Side-chain changes at the interface of a nanobody with a Bacillaceae ABM domain-containing protein

A leucine on a strand near the target's C terminus sits at the centre of this site, touched by both CDR1 and CDR3 of the starting nanobody. The target is an ABM domain-containing protein from Bacillaceae. All structures and outcomes here are computational predictions, and none has been measured experimentally.

Target sequence: MLIIHAKSFVKPEFKEEYLEKVNVMIAGSRKEEGNVSYSLFQDTENENAFMMVEVWRDAEAVALHEKSDHFVQFVTNAKEFFSAPLELKVFAGEEAKLS

Starting nanobody: QVQLVESGGGLVQPGGSLRLSCVASGFTGPFTIFFSDGWFRQAPGKEREGLSRIYILSDGFTSYSDSVKGRFTISRDNAKNTVYLQMNSLKPEDTAVYYCARWYPYSPDDDEADYWGQGTQVTVSS

Predicted structure:
Amino acid sequence: MLIIHAKSFVKPEFKEEYLEKVNVMIAGSRKEEGNVSYSLFQDTENENAFMMVEVWRDAEAVALHEKSDHFVQFVTNAKEFFSAPLELKVFAGEEAKLS
Amino acid sequence: QVQLVESGGGLVQPGGSLRLSCVASGFTGPFTIFFSDGWFRQAPGKEREGLSRIYILSDGFTSYSDSVKGRFTISRDNAKNTVYLQMNSLKPEDTAVYYCARWYPYSPDDDEADYWGQGTQVTVSS
């Protein structure tokens, strides 16, 4: 599995439009066969910082996601929303069993 | 199979201009749209110096070292997978080998890129 932390820094004046458009991307992403989970979180210490926490089956699933209409449409518009470059971390692994 | 190939180096007089190009090929798979590109240079007997960085997704996010700010401009043609360095008002101290570089999206260190080109020589002399 691939786990993605994508941290976005949003201009305050664009926050409402960002959230509207990111919800469309969330809905589309969750319909993809290779998506395990896709959820947006807000930083409690910075109301304009958000993290998408994504889990994908494998690298092929992520490659298909990056070609999807909902991803391409979001990215095309997202350039206007951000106040800083995206912070992206990618981890490979499996969910550990605790006993 | 991944390559960064620079071109556009050469001999130029002080005050002149050059445009460097770097074509990326063989980069496949996920996350390629989150990469960033940049330029470094290394003069004889000196450490490699970072000059500029540009993010593929974000054409509004560029950075420049103080030594080249205002004289050099980084840009990108996403359709050609090519990054450019427009170098104006060249000085003899700009003489160096210039390297194209590419970072993974999770590489926060501006000085340690993940992929490097072979370099192209730029010589500024009268």

Numbering runs sequentially along each chain and follows no antibody scheme. The central leucine is target L88, met by binder F31, F34, P105 and Y106, while CDR2 covers the target's F82–P85 loop. Each design derives from the best one so far, called the parent.

F61→I in CDR2 is expected to hurt. The phenylalanine lies against target F82, S83, A84 and P85, whereas the isoleucine design cannot be placed reliably. A smaller, branched side chain probably covers this loop less well than a flat ring.

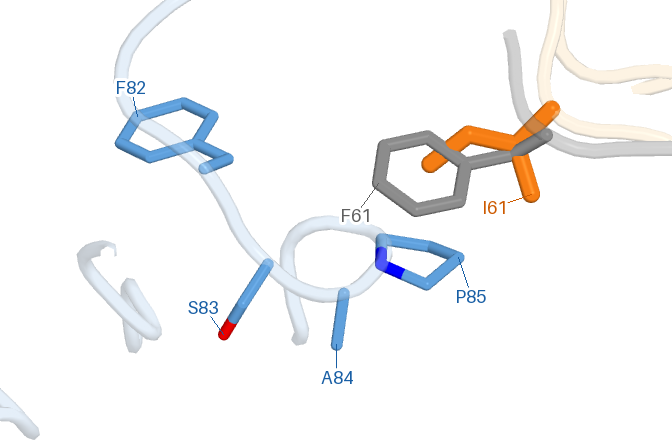
F61→I overlaid on the parent's pose beside target F82–P85, with the old side chain gray, the new one orange and target residues blue. Dashes in these pictures mark polar contacts in a single prediction; some don't hold up in repeat predictions, and the text doesn't count them.

With S58→N, also in CDR2, predicted binding is stronger, and the design becomes the parent. Serine makes no lasting contact, while the longer asparagine grazes target K79 and F82. Its extra reach may account for the gain, although the contact is light.

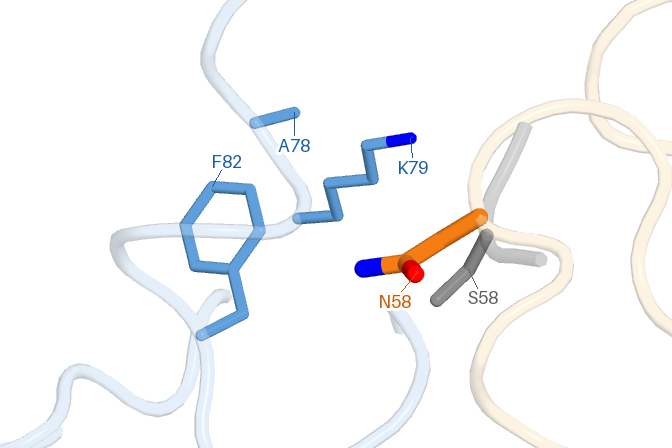
S58→N with target A78, K79 and F82.

F61→K makes predicted binding much weaker. With the ring gone from target F82–P85, no dependable binding mode emerges. A flexible, charged lysine seems a poor substitute for an aromatic face on this loop.

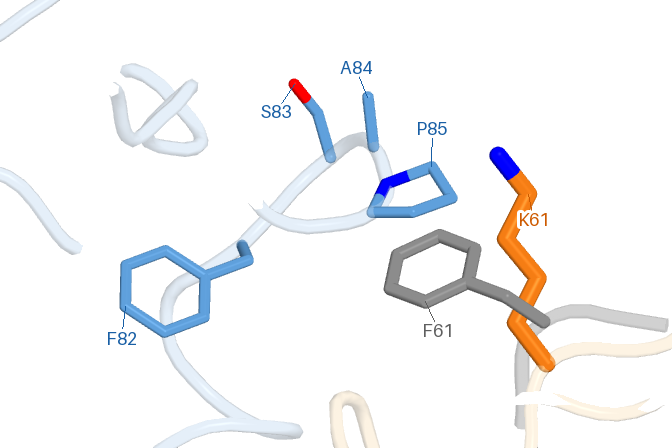
F61→K overlaid on the parent's pose, with target F82–P85.

F31→Y and I33→M in CDR1, together with Y106→H in CDR3, are expected to hurt. The binder shifts, and its Y31 gains target F71 and a hydrogen bond to E54 but leaves L2 and V90. Binder M33 reaches target V75 as well as F71, while H106 only brushes target L88 and loses K89. Elsewhere, binder Y55 and N58 gain hydrogen bonds to the target backbone, but P30 and F34 lose target A59 and L88, respectively. The new bonds apparently do not repay the lost packing, though no single change can be blamed.

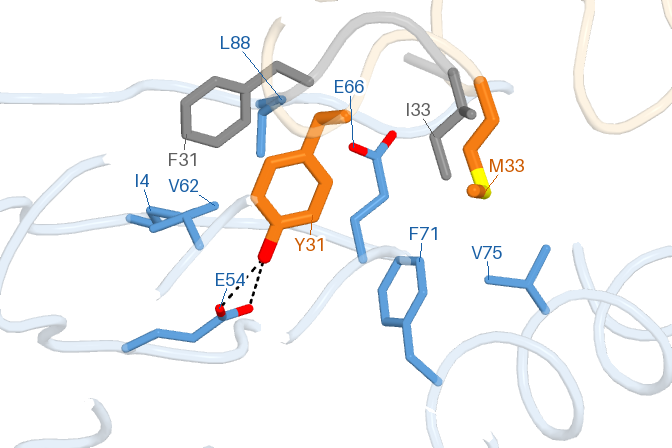
F31→Y and I33→M among target I4, E54, V62, E66, F71, V75 and L88.

Combining I33→L in CDR1, G60→D in CDR2 and Y104→P in CDR3 strengthens predicted binding, and all three are carried forward. Leucine rests on target F71 as isoleucine does, and binder positions 60 and 104 have no stable contact before or after. The contacts neither explain the gain nor assign it to one change.

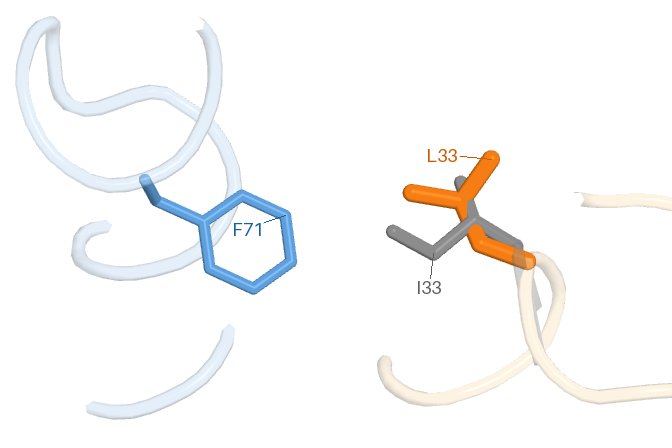
I33→L beside target F71.

Predicted binding is much weaker with the CDR2 changes Y55→D, L57→I and F61→Y.

In the parent these residues meet target P85, V75 and the F82–P85 loop, respectively, and the new design has no well-defined placement. Much of the nonpolar face of CDR2 is altered at once, so the effects cannot be separated here.

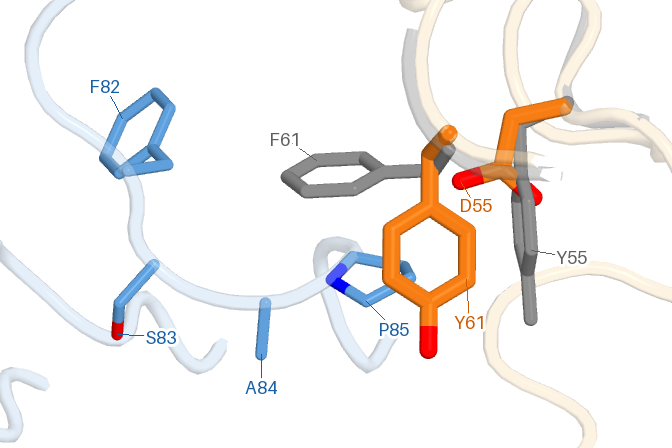
F61→Y and Y55→D overlaid on the parent's pose, with target F82–P85.

Y55→F and F61→W in CDR2, with P105→M in CDR3, are expected to hurt greatly. The original residues touch target P85, the F82–P85 loop and L88, but the contacts of their replacements are uncertain. Tryptophan may be too bulky for the loop, or CDR3 may need the rigidity of proline.

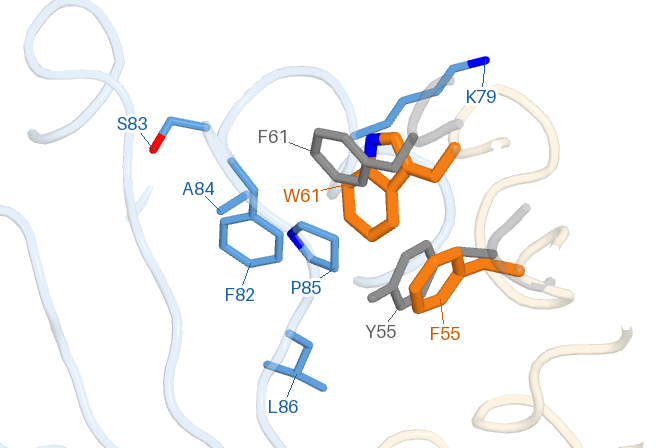
F61→W and Y55→F with target K79 and F82–L86.

D109→G in CDR3 leaves predicted binding about the same, and the parent keeps its aspartate. Neither residue engages the target consistently, which fits the neutral result.

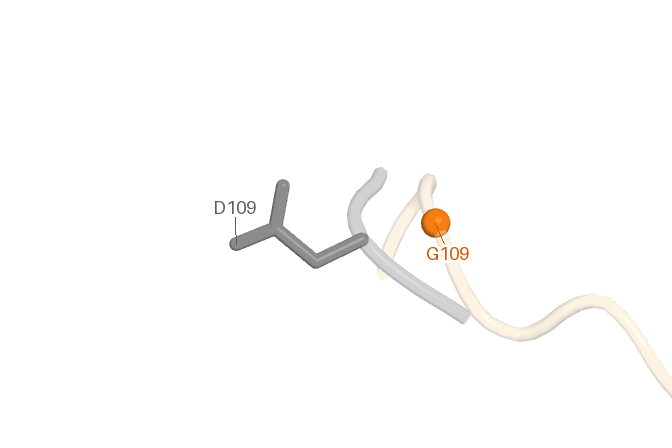
D109→G, with no target residue near enough to be drawn.

F61→Y alone sharply weakens predicted binding. Tyrosine adds only a hydroxyl to the ring that covers target F82–P85, yet the binder no longer docks convincingly. The loop may offer that hydroxyl neither room nor a partner. This change could be enough to explain the earlier loss with Y55→D and L57→I.

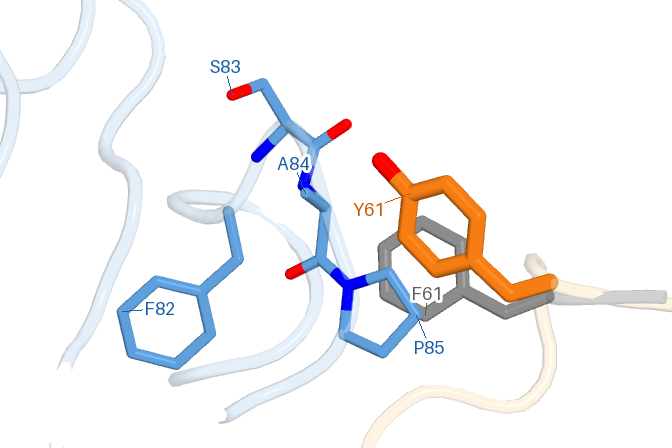
F61→Y beside target F82–P85.

P30→S in CDR1 is expected to hurt. Proline sits against the target helix at A59, V62 and A63. Serine instead hydrogen-bonds to the backbone of target E66 and touches V75 as the binder shifts. Binder L33 and F34 also reach V75, but binder F31 moves against target E66 and away from L2, I4 and V62. Proline thus seems to hold F31 in its hydrophobic seat.

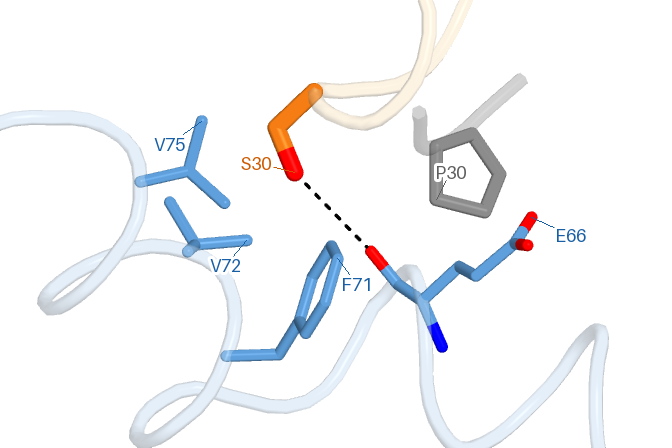
P30→S with the parent overlaid on the new pose, near target E66, F71, V72 and V75.

After F31→D in CDR1, predicted binding is far weaker. The phenylalanine nestles among target L2, I4, V62, L88 and V90 and makes a backbone hydrogen bond to E66. With aspartate no reliable complex is found, presumably because a short, charged side chain cannot fill this hydrophobic pocket and is costly to bury.

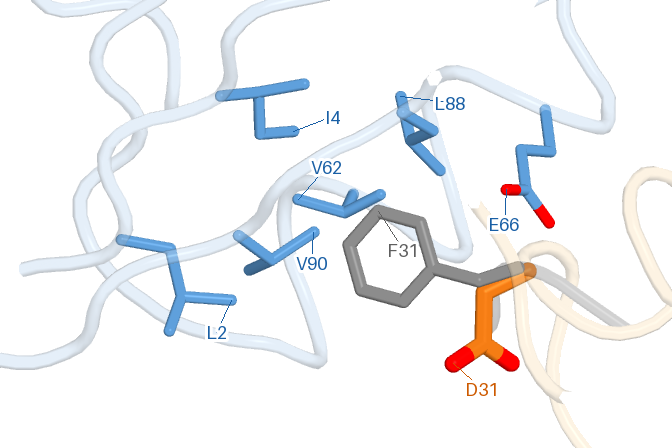
F31→D overlaid on the parent's pose, with target L2, I4, V62, E66, L88 and V90.

S107→D in CDR3 is expected to help and is kept. Serine only skims target E87, whereas aspartate lies against target K89 and forms a salt bridge with it. Binder D109 now pairs with the same lysine, and binder Y106 gains a main-chain hydrogen bond to the backbone of target L88. The charge pairing plausibly draws CDR3 into register along the strand.

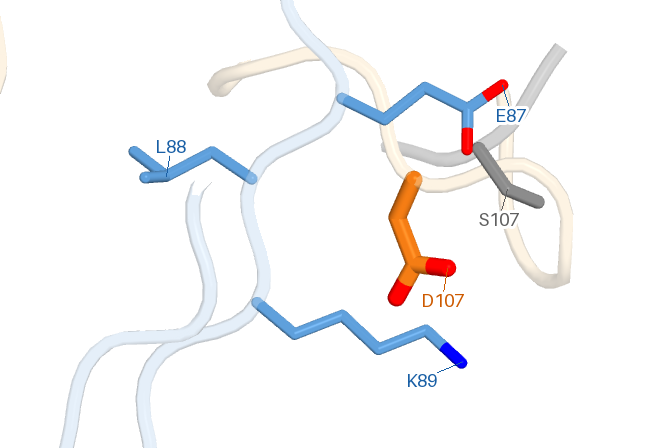
S107→D with target E87, L88 and K89.

F35→Q in CDR1, with D107→G and P108→S in CDR3, gives much weaker predicted binding. The changes remove the aspartate paired with target K89 and the proline resting on target E87, and the binder's position becomes uncertain. Binder F35 has no regular target contact, so any part it plays is probably in supporting the nanobody's own structure.

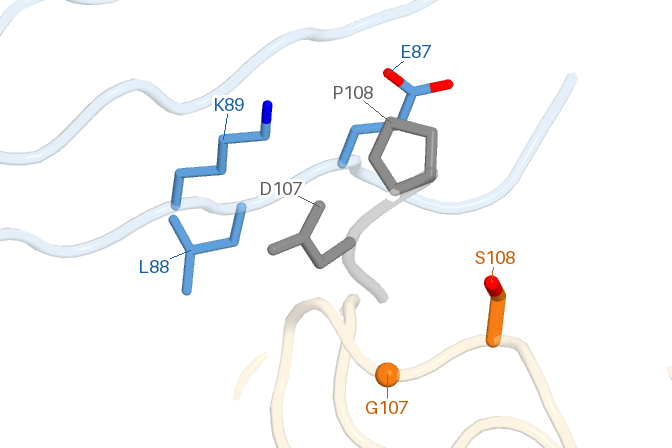
D107→G and P108→S overlaid on the parent's pose, with target E87, L88 and K89.

When D107→G is made by itself, predicted binding is weaker. Glycine does not hold target K89, and binder D109 loses its salt bridge too. Binder Y106 also gives up target E87 and its backbone bond to L88, suggesting that D107 anchors its neighbours.

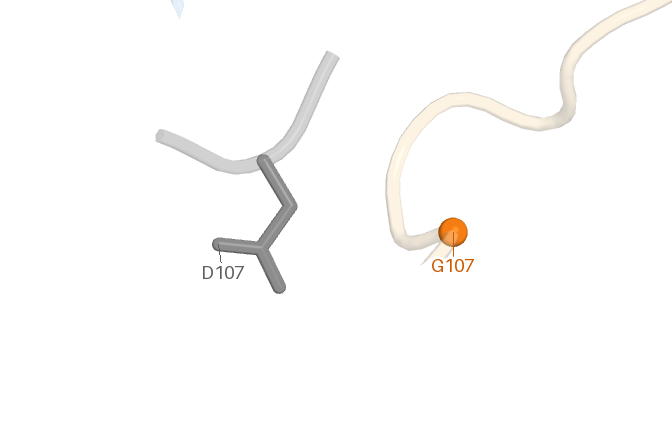
D107→G with the parent overlaid on the new pose and no target residue near enough to be drawn.

P108→S on its own is expected to hurt. The proline's contact with target E87 disappears, as does the salt bridge from binder D109 to target K89. The more flexible serine may let this stretch of CDR3 drift from the strand.

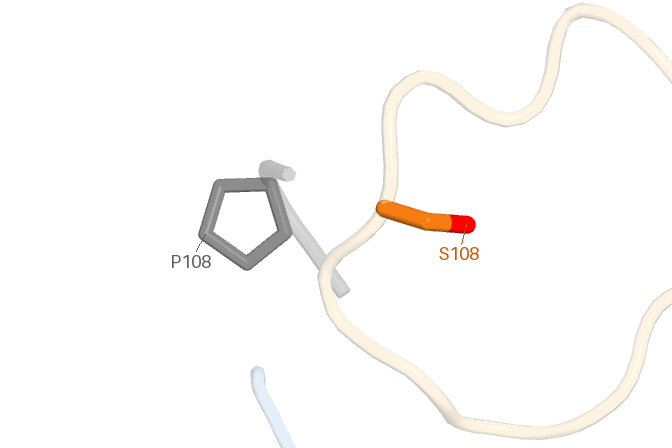
P108→S with the parent overlaid on the new pose and no target residue within drawing range.

Y55→D in CDR2, joined by D107→G and D109→S in CDR3, weakens predicted binding severely. Aspartate hardly reaches target P85, where tyrosine packs. The salt bridges to target K89 vanish, binder Y106 and P108 leave target E87, and the backbone bond to target L88 is lost. The loss exceeds that of D107→G alone, so one or both of the other changes likely add to it.

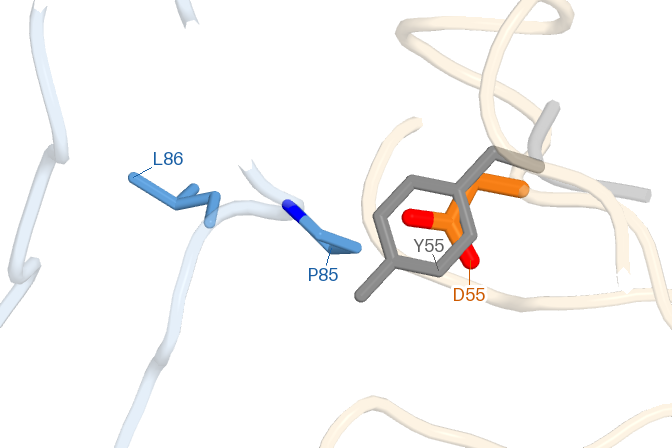
Y55→D beside target P85 and L86.

The best design carries I33→L, S58→N, G60→D, Y104→P and S107→D. Its predicted binding is much stronger than that of the starting nanobody, and its interface is modelled with confidence.

Final nanobody: QVQLVESGGGLVQPGGSLRLSCVASGFTGPFTLFFSDGWFRQAPGKEREGLSRIYILNDDFTSYSDSVKGRFTISRDNAKNTVYLQMNSLKPEDTAVYYCARWPPYDPDDDEADYWGQGTQVTVSS

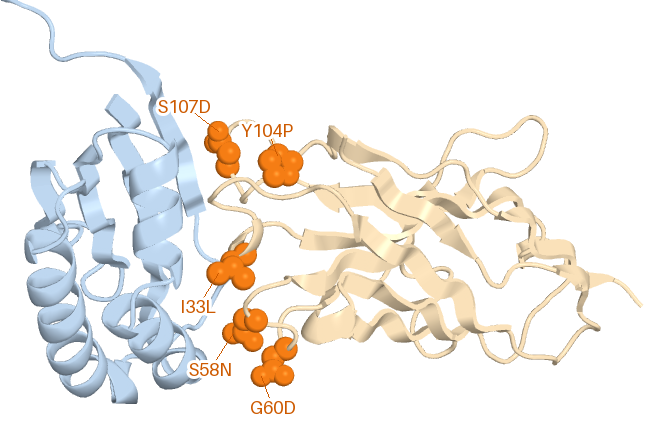
The final complex, with the target pale blue, the binder pale orange and side chains that differ from the start as orange spheres.

Against this target, the predictions favor hydrophobic packing from CDR1 and CDR2 and an acidic stretch in CDR3. In CDR1, F31 fills the pocket of target L2, I4, V62, L88 and V90, with P30 against the adjacent helix and nonpolar L33 and F34 on target F71. In CDR2, phenylalanine at 61 suits the target's F82–P85 loop best of the residues tried, and asparagine is preferred to serine at 58. Binder Y55 and L57 cover target P85 and V75, though neither is tested alone. In CDR3, D107 and D109 pair with target K89, P108 rests on target E87, and P105 and the Y106 backbone meet target L88.

The predictions argue against a charge at binder position 31, against isoleucine, lysine or even tyrosine at 61, against serine in place of proline at 30 or 108, and against removing the acidic side chain at 107. New hydrogen bonds appear to be a poor trade when they come with F31's position shifting away from its hydrophobic partners.